The target is a DUF4365 domain-containing protein from Xanthomonadaceae.

Target sequence (residues named without a prefix): MPDVSRDVRIKMLAERSSYVENVLCHALVAGLSSLLWQRDPERSLQVFNSEVDNAGFDVILACDNQLRYVQLKQAHAEKTPSHVSVRAPFALLPGACVVLMSHGLNDLSLANFRFYGGASPIEPMPDIASFAVSKSPGRRAPDGTRKVRENYRNVRVSQFHGPLNWPQLFEALFPAV

Starting antibody Fv (heavy chain H: and light chain L:, each numbered sequentially): VH: QVQLQESGPGLVAPSQSLSITCTVSGFSLTFDIINWVRQPPGKGLEWLGMIFGDEAYIYNSALKSRLSISKDNSKSQVFLKMNSLHTDDTARYYCARMHLHPLHYWGQGTTLTVSS VL: DIVLTQSPASLSASVGETVTITCRASGNIFGAVAWYQQKQGKSPQLLVYYSSNLADGVPSRFSGSGSGTQYSLKINSLQPEDFGSYYCQHQVFLPRTFGGGTKLEIK

Here is the predicted structure of the unmutated complex.
């Protein structure tokens, strides 16, 4: 396999973001499922896609009697962002959480995570209403400002629980009762 | 204190349209999820849909083509609109707030009668 | 759509008795069950959320339990104010359906 430069890989992450997001979502499910198989092969991780466009989450994950509405965020491992944009009304869904996936730049491997959510599916997500309101990416208004996205908040990565490995992420999603 | 109150036309003829308003106080609609539920006379509860953020999500599939939910955050109001009314749409209509838990706060409901 | 089947549809019991109402789901709902009480002429009130957690202000004689597709609401030492209708609701999939209800009448 030819070696690909770091600059090309970073460019492709941006240009092929939908494909990368799909790869990482499948890798997350496979990793959590593999961990569960190692621990107890009679248990299952169940995965459901969002039933509504623009619901603010990417996937529903369930194990035993616990369920999470998961908003997936990603960054390459060599540069952790200072904040991520989270849809604020989403935080009120029972079991809502955000998982930041730190992936290998070269291979899209996952080993490092951060978690923002309630301690269990019945606990509320920490309130995000006080964080800075997100701005629309891209186009600026004629006065040079960006459009305000009232439903989104920039949650600082320092507020996330982590960094976490695979077992620690599983426990954050589905804590022992 | 959290309050929700429904208001509507009371009596409507078949094939006409309905608009019921849920007026809220004691919380901000920007972050909360409002559900609509109806109850025909002498019958059980039927979930109609919900709205959070600026997007209405999730209608009963049998009603999806006739039903819309919208809101005006500045007026603290949520609207249920339904077209092509049938006599089977006769019911008490409730709005309810989902805040951290399932429907913890309910309005008193408003009765809609669909009759000639 | 998930269908919730409540049993019994109606129930008569005396003050002081213990009663149990069941809710069976047509598919796994992962403990995300709420129970509501509705007294005649009034709005529903939340009793139990997430299968077994009591809402604020609900007397401890109410309890919920269950997992997977089988859930129940238990009322110990039935009081006169407990008569009315009881509904289960799931909070996982769309639509967020209610059970058909159970009417509890005090003898």

All structures and binding outcomes here are computed predictions, untested by experiment.

## Trial 1: L:F93Y

L:F93 rests against target F48. Does L:F93Y compromise binding relative to the starting design?

Yes, predicted binding weakens. The variant cannot be placed reliably on the target; perhaps the added hydroxyl suits this nonpolar contact poorly.

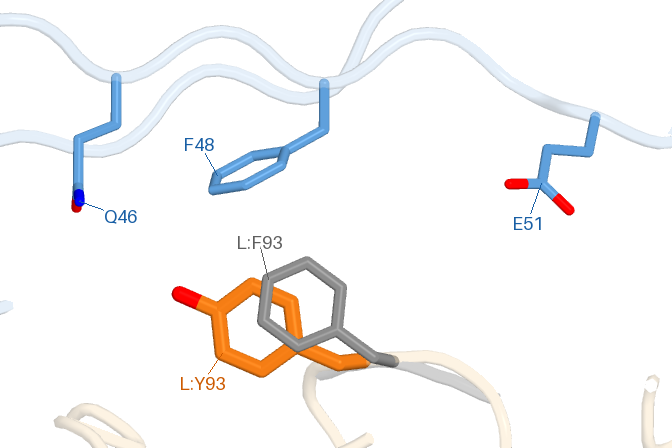
L:F93Y, with the old side chain gray, the new one orange, and target Q46, F48 and E51 blue. Each close-up shows one of several predicted models, with close polar atoms joined by dashes; the text goes by what most predictions agree on, which may be fewer bonds.

## Trial 2: L:F30L

L:F30 lies against Q46, F48, A62 and L67. What is the verdict on L:F30L?

Detrimental, by prediction. No dependable binding arrangement emerges. Leucine is still hydrophobic, but may cover this patch less well than a flat ring.

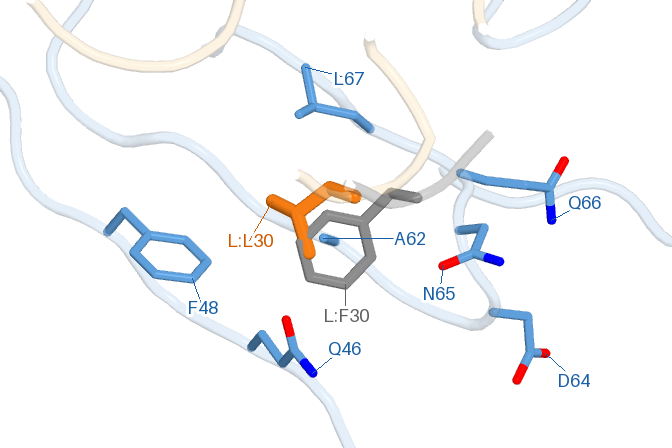
L:F30L beside target Q46, F48, A62 and L67.

## Trial 3: L:L94V

L:L94 only grazes E51 and V52. Which binds more strongly, L:L94V or the starting design?

The variant is predicted to bind far more strongly and becomes the best design so far. Valine settles against E51, while H:F52 gains L93, and H:D54 packs against N151 and forms a salt bridge with R87. The shorter side chain may let both chains seat better.

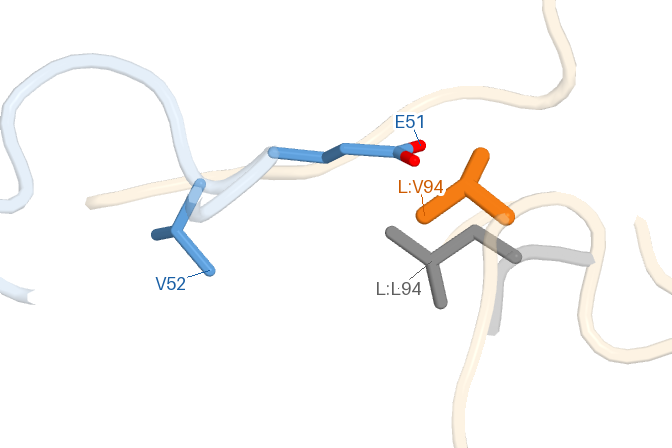
L:L94V beside target E51 and V52.

## Trial 4: H:G53P

H:G53 lightly brushes P89 and N151. What would you expect from H:G53P?

Expect much weaker binding, according to the model. Proline meets P89, but H:F52 loses that residue and H:F31 loses A88 and R153, despite gains elsewhere. Replacing flexible glycine with rigid proline probably distorts the loop.

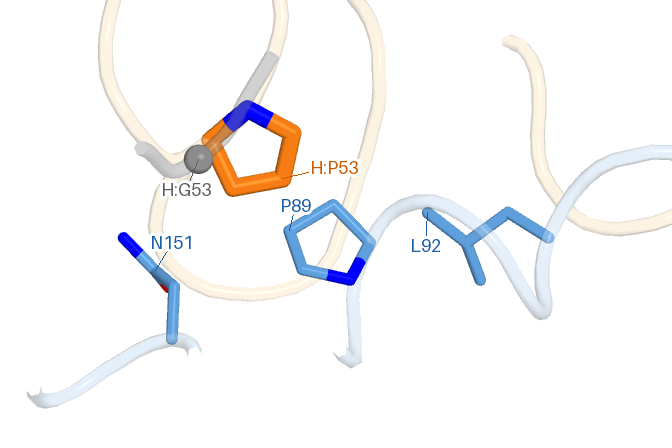
H:G53P near target P89, L92 and N151.

## Trial 5: H:F31N

H:F31 sits against A88 and R153. Is binding enhanced by H:F31N?

No, predicted binding is diminished. Asparagine gives up both contacts and merely skims L92, while other contacts rearrange. A small polar amide seems a poor substitute for hydrophobic bulk here.

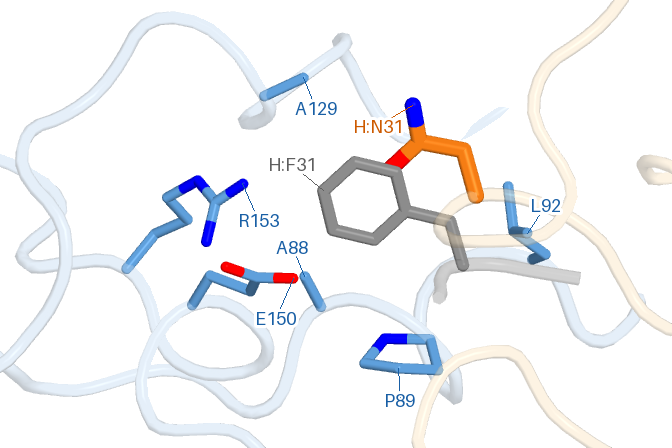
H:F31N near target A88, L92 and R153.

## Trial 6: H:F31M + L:F93L

H:F31 contacts A88 and R153, and L:F93 contacts F48. If the binder carried H:F31M + L:F93L, would binding get stronger?

No, it is predicted to weaken sharply, and no trustworthy complex emerges. Losing aromatic contact with F48 may matter, but this trial cannot separate the swaps.

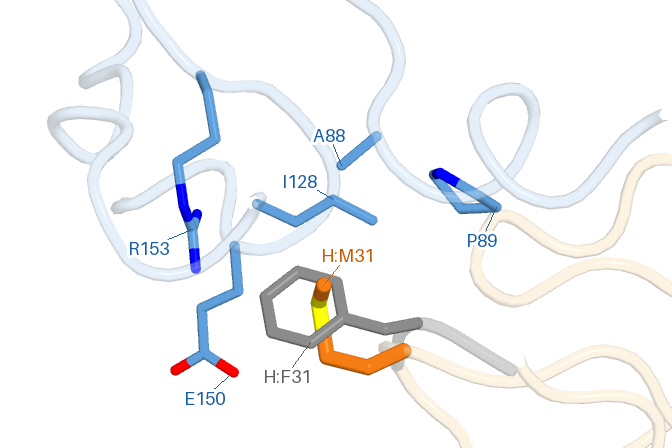
H:F31M overlaid on the earlier design's pose, near target A88, P89 and R153.

## Trial 7: L:F30I

L:F30 now touches Q46, F48, A62, N65 and L67. Does L:F30I compromise binding relative to the best design so far?

Yes, predicted binding suffers greatly. The variant's placement is uncertain, but with both leucine and isoleucine falling short, this patch appears to need phenylalanine's shape as well as its hydrophobicity.

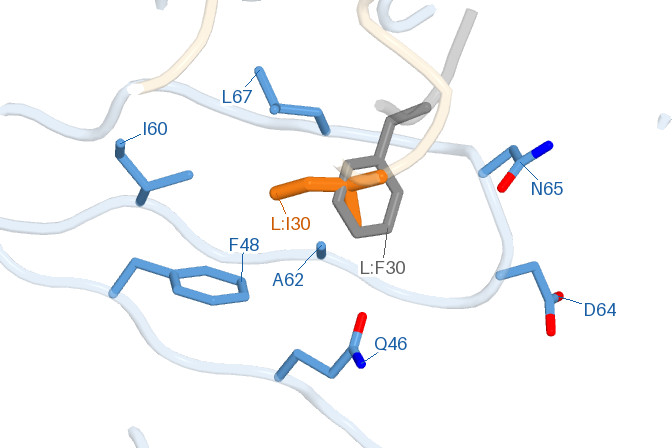
L:F30I among target Q46, F48, A62, N65 and L67.

## Trial 8: H:I33D

H:I33 leans on L92. What is the verdict on H:I33D?

Strongly detrimental in the prediction. The model finds no convincing fit, plausibly because burying a charged carboxylate against leucine strips away its water without offering a partner.

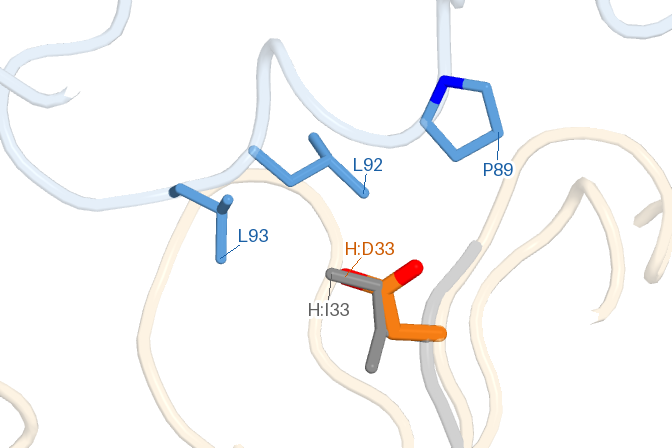
H:I33D overlaid on the earlier design's pose, near target P89, L92 and L93.

## Trial 9: H:Y57R

H:Y57 lies against D53, and their backbones share a hydrogen bond. Which binds more strongly, H:Y57R or the best design so far?

The best design so far, by a wide computed margin. Arginine forms no salt bridge with D53 and only grazes V52, while H:A56 loses F90. The long, charged side chain may unsettle this loop.

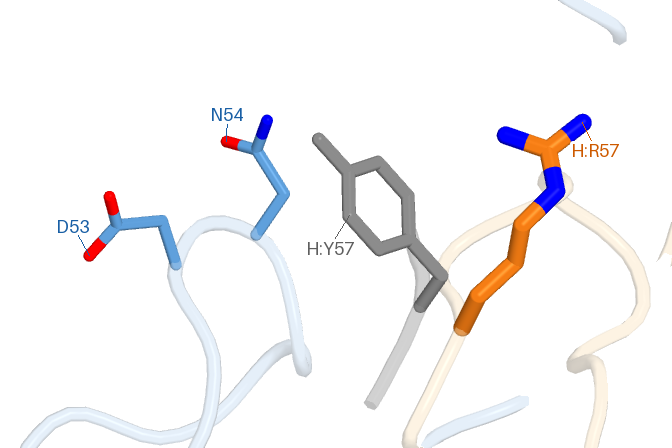
H:Y57R beside target D53 and N54.

## Trial 10: H:F52W + H:A56V

H:F52 touches V52, P89, F90 and L93, while H:A56 touches N54 and F90. What would you expect from H:F52W + H:A56V?

Expect weaker binding in the model. Tryptophan keeps P89 and L93 but trades V52 and F90 for A55 and F57; valine scarcely reaches N54. The added bulk may fit poorly around F90, though either swap could be responsible.

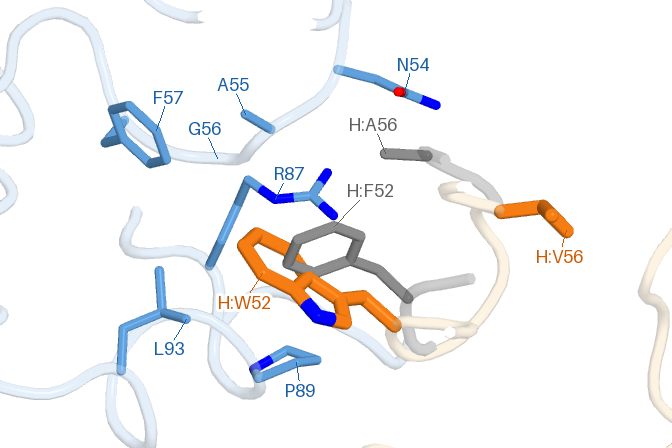
H:F52W + H:A56V near target N54, A55, F57, P89 and L93.

## Trial 11: L:N53K

L:N53 makes no lasting contact with the target. Is binding enhanced by L:N53K?

Yes, predicted binding is enhanced, and the swap is kept alongside L:L94V. Lysine lies against I122 and forms a salt bridge with E123, so its hydrocarbon stem and positive tip probably both help. Elsewhere, H:M98 gains L92 and the H:G53 backbone hydrogen-bonds to N151.

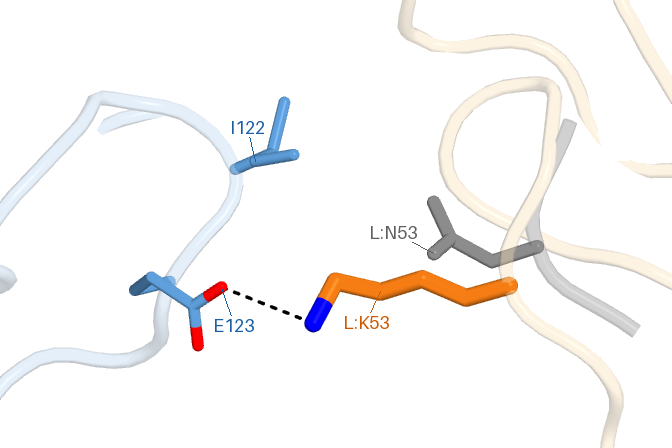
L:N53K beside target I122 and E123.

## Trial 12: H:F31L + H:Y57S

H:F31 contacts A88, A129 and R153; H:Y57 packs against and hydrogen-bonds to D53. If the binder carried H:F31L + H:Y57S, would binding get stronger?

No, predicted binding stays about the same, and the pair is not kept. Leucine touches its surroundings only lightly, serine has no stable partner, and the L:V92 backbone gains a hydrogen bond to Y69. These changes, largely losses, do not explain the tie, which suggests neither ring is essential.

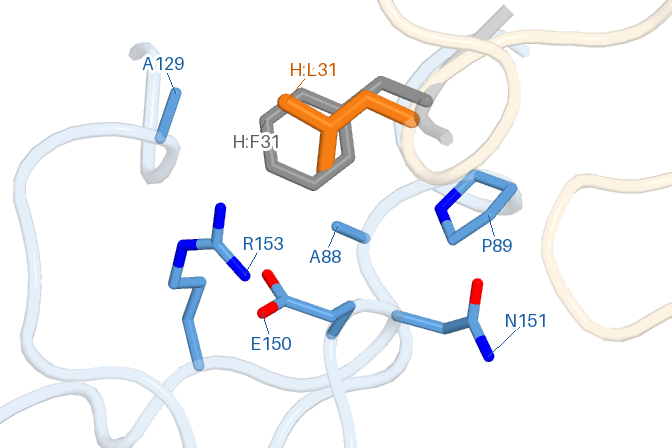
H:F31L near target A88, A129 and R153.

## Trial 13: H:F31M + H:F52M

H:F31 meets A88, A129 and R153, and H:F52 meets V52, P89, F90 and L93. Does H:F31M + H:F52M compromise binding relative to the best design so far?

No, it is a predicted improvement, and both swaps are kept. The methionines retain all those partners and H:I33 gains P89, although the H:D54 salt bridge to R87 and backbone hydrogen bonds to N151 disappear. Flexible hydrophobic side chains may fit more snugly, but neither swap can take the credit alone.

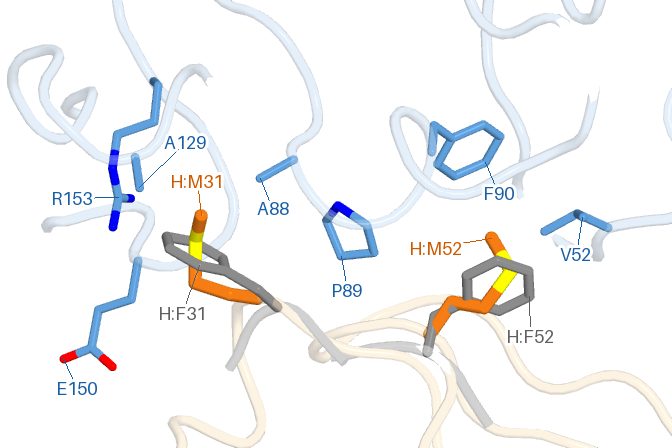
H:F31M + H:F52M among target V52, A88, P89, F90, A129 and R153.

## Trial 14: L:Y50K

L:Y50 rests on P94 and I122. What is the verdict on L:Y50K?

Predicted to be highly detrimental, so it is dropped. No reliable bound structure emerges. These nonpolar partners probably prefer a broad ring to a slender, charged side chain.

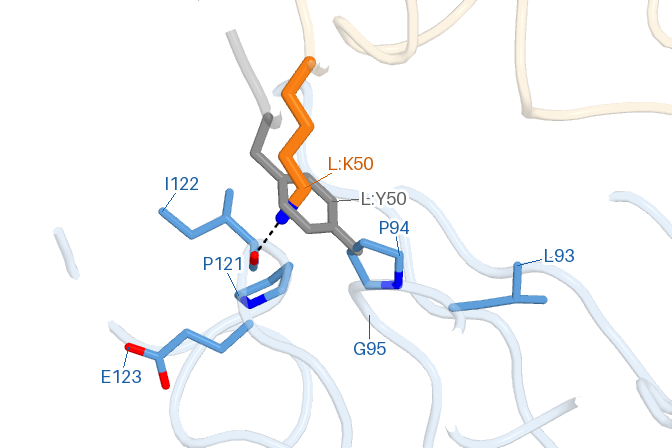
L:Y50K near target P94, I122 and E123.

## What this target wants

The best design overall carries L:L94V + L:N53K + H:F31M + H:F52M and is predicted to bind far better than the start.

Final sequence: VH: QVQLQESGPGLVAPSQSLSITCTVSGFSLTMDIINWVRQPPGKGLEWLGMIMGDEAYIYNSALKSRLSISKDNSKSQVFLKMNSLHTDDTARYYCARMHLHPLHYWGQGTTLTVSS VL: DIVLTQSPASLSASVGETVTITCRASGNIFGAVAWYQQKQGKSPQLLVYYSSKLADGVPSRFSGSGSGTQYSLKINSLQPEDFGSYYCQHQVFVPRTFGGGTKLEIK

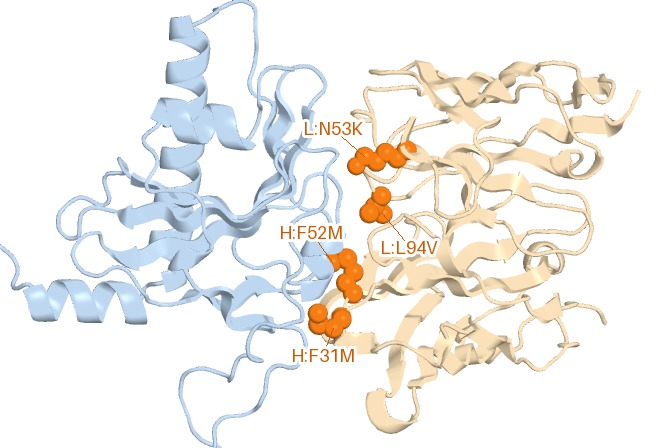
The final complex, with the target pale blue, the binder pale orange and the changed side chains as orange spheres.

On the light chain, the predictions favor phenylalanine at L:30 and L:93 against F48, tyrosine at L:50 against P94 and I122, compact valine at L:94 beside E51, and lysine at L:53 reaching E123.

On the heavy chain, they favor hydrophobic cover for A88, P89, F90, L92 and L93, supplied by methionines at H:31 and H:52 together and isoleucine at H:33. H:E55, never varied, adds a salt bridge to R87.

They argue against proline at H:53, asparagine at H:31, aspartate at H:33, arginine at H:57, and enlarging H:52 and H:56 together. Leucine or isoleucine at L:30, tyrosine at L:93 and lysine at L:50 are also disfavored. Added charge looks useful where it creates a new contact, and costly where it replaces existing packing.